The surface this antibody covers on its target, a bacterial transcriptional regulator of the HxlR family, is built mostly from helices, with neighbouring strands and loops. It mixes nonpolar side chains with polar groups able to form hydrogen bonds.

Target sequence: MPTKEVCCPVEVTLKIIGGRWKVLIIHHLLNGTMRFNELQRSLTGITHRTLSRQLREMEMHQLIVRNNFNEIPPRVEYSLSPLGHSLKTILLSMDEWGRKYSAVAK

Starting antibody Fv: VH: QVQLVQSGAEVKKPGSSVKVSCKASGGTFSKLIIHWVRQAPGQGLEYLGYINVEVDLTNYNEKFKGRVTITADKSTSTAYMELSSLRSEDTAVYYCARSLPGSIDSYLDYWGQGTMVTVSS VL: DVVMTQSPLSLPVTLGQPASISCRSSQSPTGSEGNAWFYWFQQRPGQSPRRLIYKASERASGVPDRFSGSGSGTDFTLKISRVEAEDVGVYYCMQVPELTLTFGQGTKLEIK

Predicted structure:
């Protein structure tokens, strides 16, 4: 089936990183590799089940890499892929816009 | 073991299109990223693009100016690469190869056997 | 644009002697977490490419231990400690930038 060009390319971006959690996960991983429990603690209100689903979806979109070190106790870490890192400027722009809005709306 | 089996050789005229198939077996097709790479006679490897099968997203090398279309059919576990407006310089062996999402270790670990496409008038 | 430059392009080697192939990249393949998205491939005459090395230095399954990869930053090297007749072919480096895979131009290894 032929691929059709989307009307609004930002819609593709939203399909990949949309929702509350994925952008926040990327933001934390910009600072380095994190374990599952570290991510969960940094994301107030996220359940284990929800975080697991978000990470699987981000893996499927090639945004993150899951590293299993096969240690005792088990060590599993998450980091951004090169594609995930390419979102840095987008996240910085979202942050800058949000700071301006928050300062006005308060 | 993952196996990638490609369609047979093709001879095409300039200006026509070719559609090469890549059938996967020995794994879960929906979890694959299928990459396409070509090699003109006596030349190096040139990347065309990929499809992420599960999420049905493609990425193409801009060099091909919208001439390439990559698709997948989950019901037959087959990926396709279609190249349109063929020129003589498109004469090459076309390969498919796979990776797995989120796996730095998996990039191009399995390759198809290649499909020779000859473009001549 | 990421450019991968291999050296030498042609490498005649005596059987049993070492061989070394360099690949220089215009952009580092190493992520901020220290993992190199960098690979080596071998293509024997008339065959599909075969992956030799991933993560710059990890041998793929079934690859003999005479093959080794090394490097950091933008400079990477594939070494064959003792060349055998079956090693004849073309060797390619590759990295995974954001959206596309990028290959070096290839190094043809021949027995002289």
């Amino acid at each position: 089936m032929p691929t059709k060009e989307v009307c609004c390319p930002v819609e593709v971006t939203l399909k990949i990183i949309g929702g509350r959690w994925k952008v926040l996960i990327i933001h934390h991983l910009l600072n380095g590799t994190m374990r599952f429990n570290e991510l969960q603690r940094s994301l107030t209100g996220i359940t284990h089940r929800t975080l697991s689903r978000q990470l699987r979806e981000m893996e499927m979109h090639q945004l993150i890499v899951r590293n299993n070190f096969n240690e005792i106790p088990p060590r599993v870490e998450y980091s951004l892929s090169p594609l995930g890192h390419s979102l840095k400027t987008i996240l910085l722009s979202m942050d800058e816009w949000g700071r301006k809005y928050s300062a006005v709306a308060k | 073991q993952v196996q990638l089996v490609q369609s047979g050789a093709e001879v095409k005229k300039p200006g026509s299109s070719v559609k090469v198939s890549c059938k996967a077996s020995g794994g879960t097709f929906s979890k694959l990223i299928i990459h396409w790479v070509r090699q003109a006679p006596g030349q190096g490897l040139e990347y065309l693009g990929y499809i992420n099968v599960e999420v049905d997203l493609t990425n193409y090398n801009e060099k091909f100016k919208g001439r390439v279309t990559i698709t997948a059919d989950k019901s037959t576990s087959t990926a396709y690469m279609e190249l349109s407006s063929l020129r003589s310089e498109d004469t090459a062996v076309y390969y498919c190869a796979r990776s797995l999402p989120g796996s730095i270790d998996s990039y191009l670990d399995y390759w198809g056997q290649g499909t020779m496409v000859t473009v001549s008038s | 644009d990421v450019v991968m430059t291999q050296s030498p392009l042609s490498l005649p080697v005596t059987l049993g002697q070492p061989a070394s192939i360099s690949c220089r990249s215009s952009q580092s393949p190493t992520g901020s977490e220290g993992n190199a998205w960098f690979y080596w491939f071998q293509q024997r005459p008339g065959q599909s490419p075969r992956r030799l090395i991933y993560k710059a230095s990890e041998r793929a399954s079934g690859v003999p231990d005479r093959f080794s990869g090394s490097g950091s930053g933008t400079d990477f090297t594939l070494k064959i400690s003792r060349v055998e007749a079956e090693d004849v072919g073309v060797y390619y480096c590759m990295q995974v930038p954001e959206l596309t895979l990028t290959f070096g131009q290839g190094t043809k290894l021949e027995i002289k």

All structures and outcomes here are computed rather than measured, with binding predicted from how a model rates the interface. Numbering runs sequentially along each chain and follows no antibody scheme. Antibody residues are marked heavy or light, and all others belong to the target. Each trial is compared with the parent sequence, meaning the best design so far.

Trial 1 makes heavy Y107F and light S32G, removing hydroxyl groups from residues that hydrogen-bond to target Q62 and H85, respectively. The pair is predicted to be neutral and is not kept. Both bonds disappear, but heavy G102 gains a backbone bond with R66, and light T30 settles against P82 and H85, which may compensate.

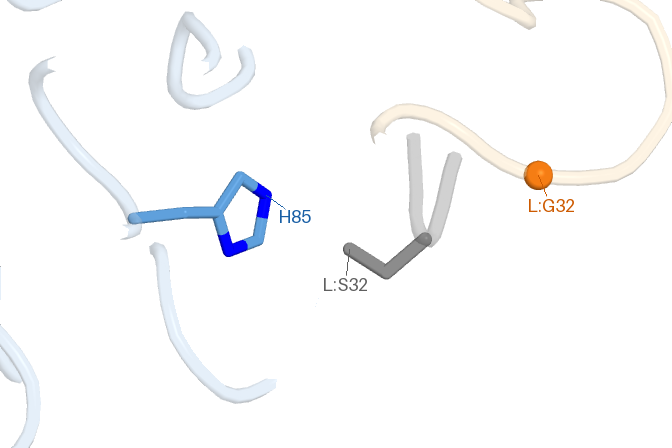
Light S32G beside target H85, with the old side chain gray, the new one orange and target residues blue. The close-ups each come from a single predicted structure, whose polar contacts are dashed; the text counts only contacts that most of the models share.

Trial 2 combines light W37L and E98L. The tryptophan lies against target V65, S81 and P82, and the glutamate against S86. This variant scores far below the parent sequence. It cannot be placed reliably on the target, so its contacts are unknown, though loss of the broad indole ring is a plausible contributor.

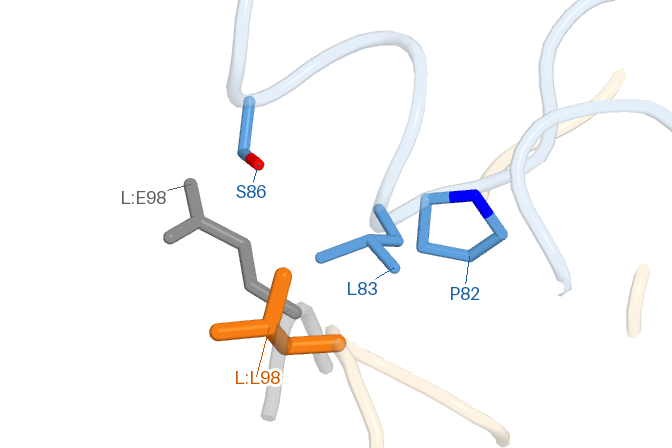
Light E98L near target P82, L83 and S86.

Trial 3 introduces light G31Y and S32N in CDR-L1, where the glycine has no lasting contact and the serine bonds to target H85. The predicted effect is positive, and both replacements are carried forward. The tyrosine rests on P82 and H85, while the asparagine hydrogen-bonds to the backbone of L30. The ring probably fills unused space, although the two contributions cannot be separated.

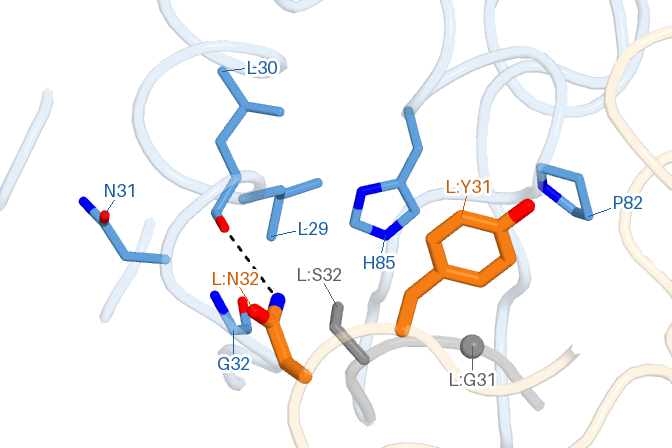
Light G31Y and S32N with target L30, P82, H85 and nearby residues.

In trial 4, heavy Y50T and V55N alter a tyrosine that grazes target Q62 and a valine seated on M60 and H61. The variant comes out behind in the prediction. The threonine makes no stable contact, while the asparagine keeps M60 and hydrogen-bonds to H61. One new bond may not repay the loss of nonpolar bulk at both positions.

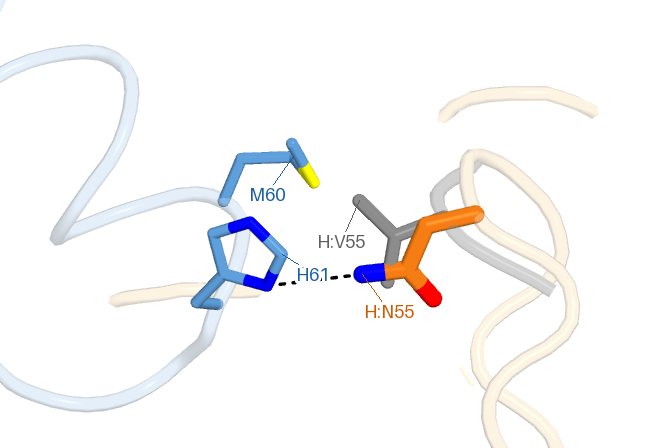
Heavy V55N beside target M60 and H61.

Trial 5 pairs heavy V55D with light W37M, changing the valine on target M60 and H61 and the tryptophan on V65, S81 and P82. Binding is predicted to be weaker. The aspartate keeps the packing and adds hydrogen bonds with H61 and K15, but the methionine reaches only P82, and light N32 loses its bond to L30. Partly burying a charge and shrinking the tryptophan's footprint could both be costly.

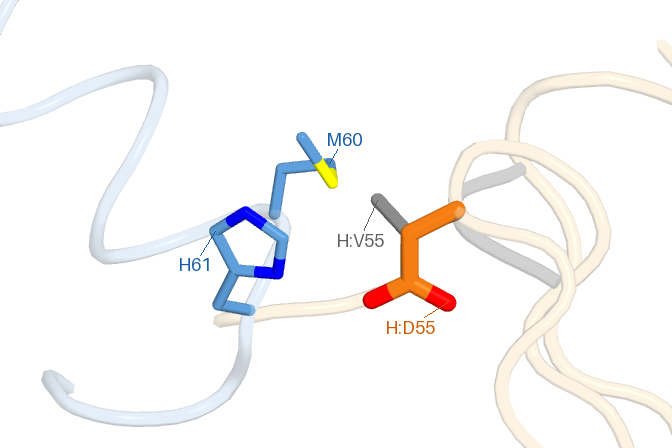
Heavy V55D beside target M60 and H61.

Trial 6 makes heavy E54V and light L99F, at positions touching target M60 and L83, respectively. The pair is predicted to be beneficial and joins the parent sequence. The valine stays on M60, the phenylalanine spans L83 and S86, and light E98 picks up P82. Valine may suit a methionine neighbour better than a carboxylate does, and the ring offers more surface. Either could explain the gain.

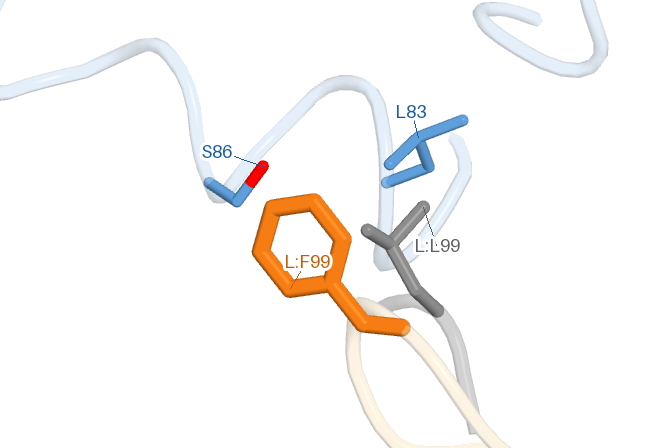
Light L99F with target L83 and S86.

Trial 7 exchanges two aliphatic residues through heavy V55L and L57V. The original valine contacts target M60 and H61, and the leucine contacts I16. The result scores below the parent sequence. Heavy L55 retains only H61, heavy V57 loses I16, and the bond to Q62 passes from heavy Y50 to heavy N52. Since composition is unchanged, side-chain length and branching appear to matter.

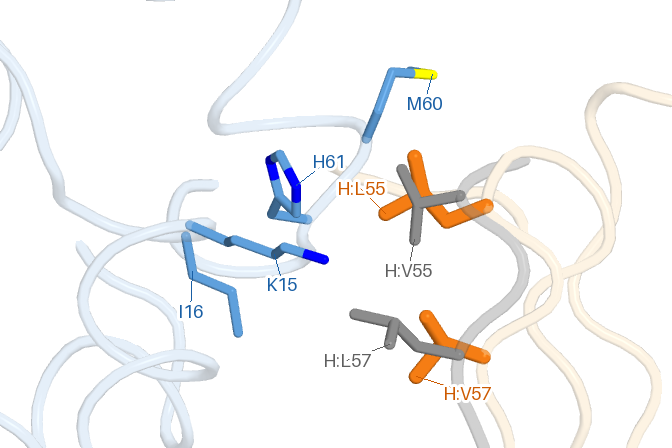
Heavy V55L and L57V with target K15, I16, M60 and H61.

Trial 8 brings together heavy I33V, light P97G and light E98D. The isoleucine rests on target Q62, the proline skims P82, and the glutamate meets P82 and S86. The variant comes out ahead in the prediction, and all three replacements are kept. The valine and glycine only brush Q62 and P82, and the aspartate retains S86. Heavy N52 takes over the Q62 bond from heavy Y50, and light F99 loses S86. These contacts do not explain the gain.

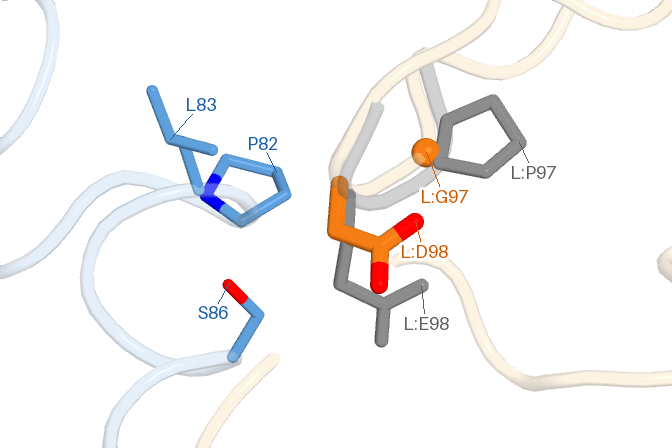
Light P97G and E98D near target P82, L83 and S86.

Trial 9 makes heavy V33Y, N52L and P101I. The valine lightly touches target Q62, the asparagine bonds to Q62 and the M60 backbone, and the proline sits on M60. The predicted effect is strongly negative, and no dependable binding geometry emerges. Leucine cannot reproduce the amide's hydrogen bonds, and the larger neighbours may crowd the site.

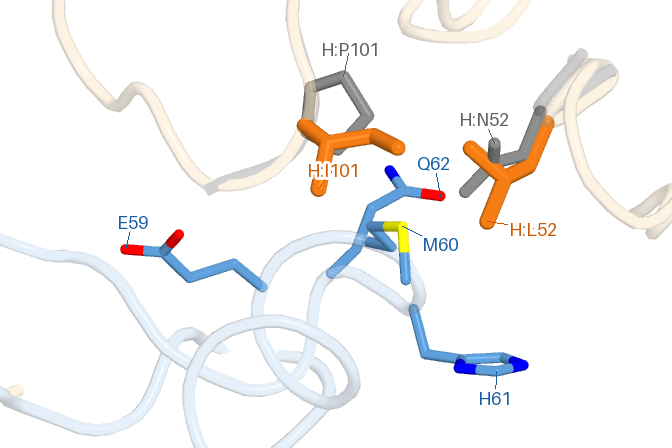
Heavy N52L and P101I, laid onto the parent sequence's pose, with target E59, M60, H61 and Q62.

In trial 10, heavy N52Q lengthens the amide that bonds to target M60 and Q62, while light F99A removes the ring lying on L83. This design is predicted to bind more weakly. The glutamine keeps the M60 backbone bond but merely leans on Q62, heavy V55 loses M60, and the alanine has no persistent contact. Losses on either chain could be responsible.

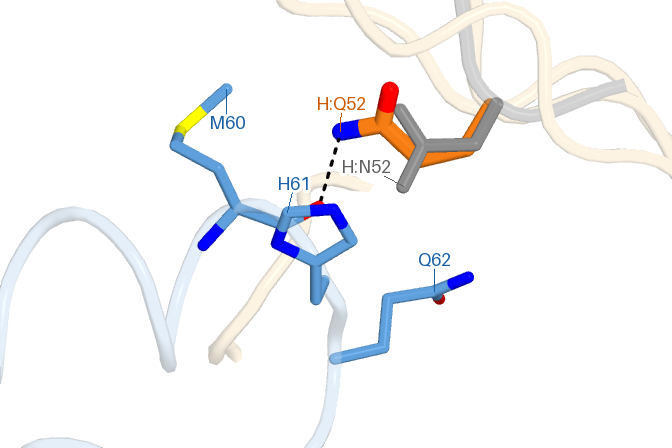
Heavy N52Q with target M60, H61 and Q62.

Trial 11 combines heavy G102P with the reversions light Y31G and N32S. The glycine shares a backbone hydrogen bond with target E59, the tyrosine covers P82 and H85, and the asparagine bonds to L30. The variant falls far behind in the prediction. Proline, which lacks a backbone NH, touches E59 and V65 without that bond. Light G31 loses the ring's contacts, and light S32 returns to H85. Undoing trial 3 probably accounts for part of the drop.

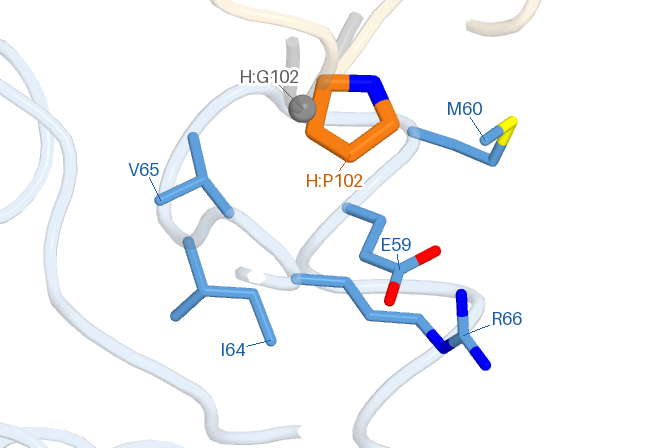
Heavy G102P among target E59, M60, I64, V65 and R66.

Trial 12 makes light N32Y and W37Q, replacing the asparagine bonded to target L30 and the tryptophan over V65, S81 and P82. The combination is predicted to be deleterious. The tyrosine bonds to the L29 backbone and contacts target G32, S79 and L80, but the glutamine holds only P82. Heavy K31 also nears the like-charged R56. Lost packing and repulsion may outweigh the additions.

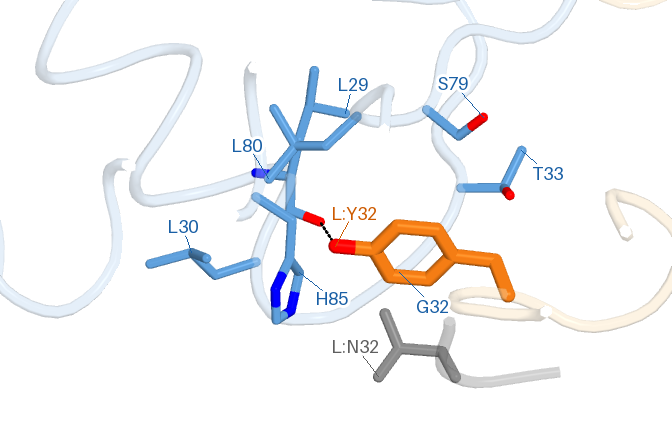
Light N32Y with target L29, L30, G32, S79, L80 and their neighbours.

Trial 13 introduces heavy I104A and light D98L. The isoleucine just reaches target V65 and N67, and the aspartate lies against S86. The design scores below the parent sequence. The alanine grazes only V65, the leucine covers P82 and S86, and other residues gain packing, but heavy N52 loses its bond to Q62. The extra packing may not offset the lost polar interactions.

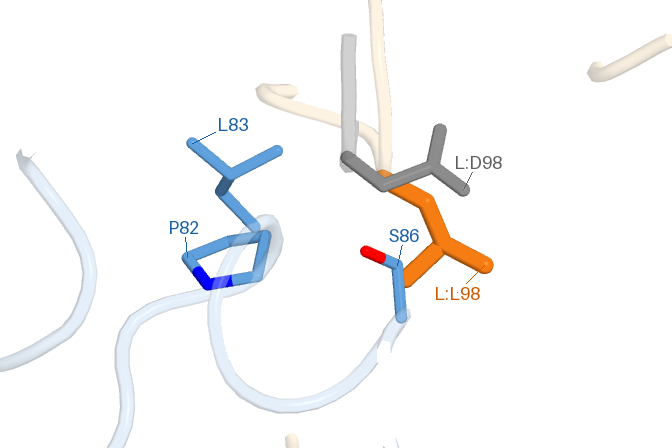
Light D98L near target P82, L83 and S86.

In trial 14, heavy P101A and light V96L replace a proline resting on target M60 and a valine at the edge of P82. The predicted effect is negative. The alanine still meets M60, the leucine engages P82, and the Q62 bond moves from heavy N52 to heavy Y107. The contacts give no clear cause, although proline may help hold CDR-H3 in shape.

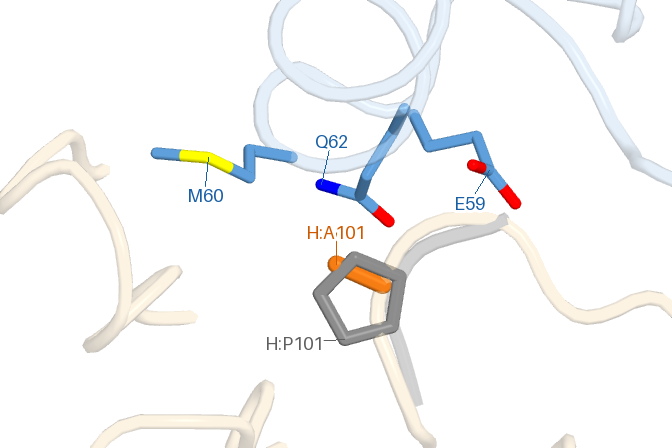
Heavy P101A with target E59, M60 and Q62.

Trial 15 pairs heavy L57R with light W37Y, changing the leucine on target I16 and the tryptophan on V65, S81 and P82. Weaker binding is predicted. The arginine trades I16 for a hydrogen bond to Q62, the tyrosine touches only P82, and light N32 loses its L30 bond. Even another aromatic ring seems unable to match the indole's reach, though losing I16 may matter too.

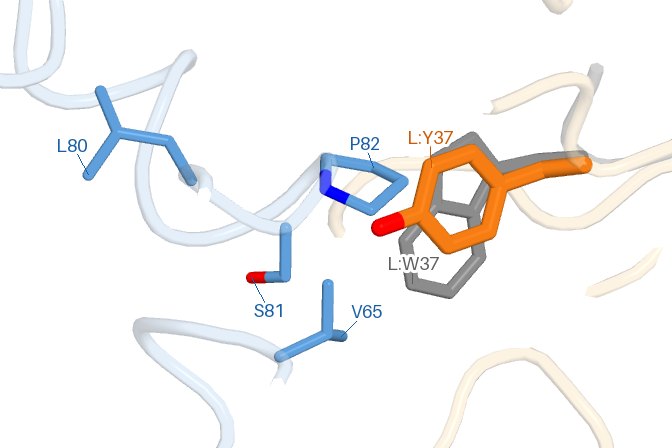
Light W37Y with target V65, L80, S81 and P82.

Trial 16 makes heavy P101Y and G102P, where the proline contacts target M60 and the glycine bonds to the E59 backbone. The variant comes out behind in the prediction. The tyrosine lies on E59 and M60, and the new proline on E59, Q62 and V65, but the backbone bond is gone. That loss, or strain in the loop, may outweigh the wider contact.

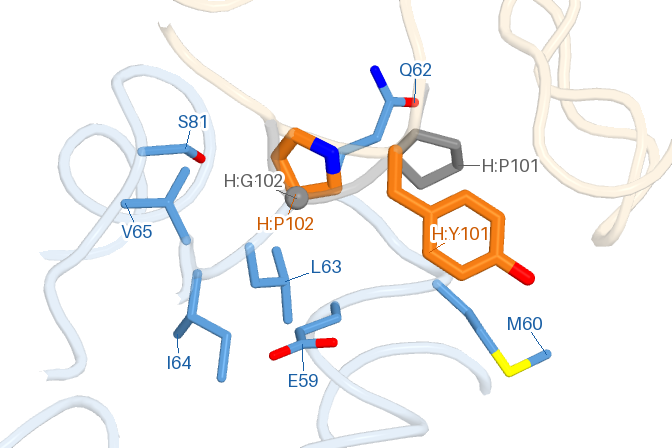
Heavy P101Y and G102P with target E59, M60, Q62, V65 and surrounding residues.

Trial 17 combines heavy P101T, heavy Y107Q and light D98L. The proline sits on target M60, the tyrosine brushes Q62, and the aspartate meets S86. Together the replacements are predicted to be deleterious. The threonine contacts M60 and Q62, the glutamine finds no steady partner, and the leucine covers P82 and S86. As in trial 13, packing grows while heavy N52 loses its Q62 bond, a possible shared cause.

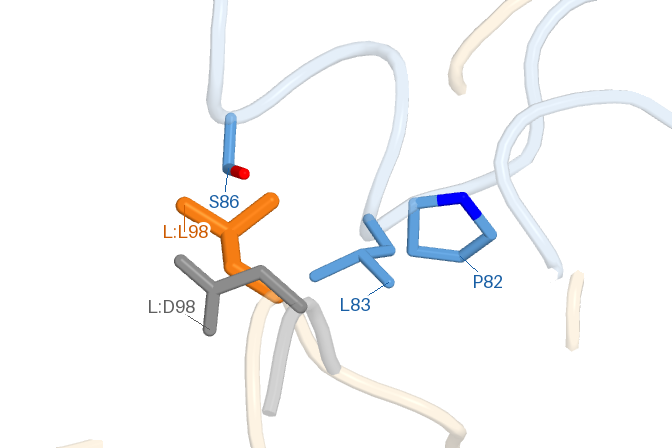
Light D98L alongside target P82, L83 and S86.

The best design is therefore the one from trial 8, which scores far above the start in the prediction. It carries heavy I33V and E54V, together with light G31Y, S32N, P97G, E98D and L99F, and its interface is modelled with confidence.

Final sequence: VH: QVQLVQSGAEVKKPGSSVKVSCKASGGTFSKLVIHWVRQAPGQGLEYLGYINVVVDLTNYNEKFKGRVTITADKSTSTAYMELSSLRSEDTAVYYCARSLPGSIDSYLDYWGQGTMVTVSS VL: DVVMTQSPLSLPVTLGQPASISCRSSQSPTYNEGNAWFYWFQQRPGQSPRRLIYKASERASGVPDRFSGSGSGTDFTLKISRVEAEDVGVYYCMQVGDFTLTFGQGTKLEIK

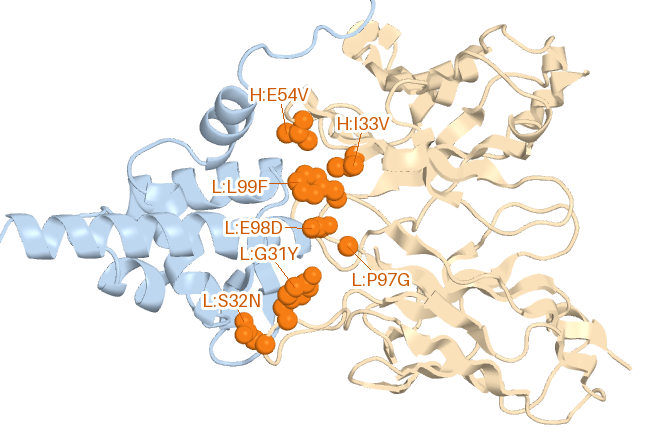
The whole final complex, with the target pale blue, the antibody pale orange and side chains that differ from the start as orange spheres.

The predictions favor a binder that fits closely around two patches, although no trial isolates a single replacement. Around target M60, H61 and I16, they favor nonpolar side chains of particular sizes: heavy V54, V55, L57 and P101. Beside these, the short amide of heavy N52 bonds to M60 and Q62, and heavy G102 pairs with the E59 backbone. Around target P82, they favor aromatic rings, with light Y31 on P82 and H85, light W37 across V65, S81 and P82, and light F99 on L83. Small polar residues complete this patch, with light N32 at the L30 backbone and light D98 at S86.

The changes to avoid are those that recur in variants predicted to bind more weakly: replacing light W37 or heavy N52, V55 or P101, putting proline at heavy 102, and putting leucine at light 98. On this surface, added contacts often fail to improve the prediction when they come at the expense of existing packing or hydrogen bonds.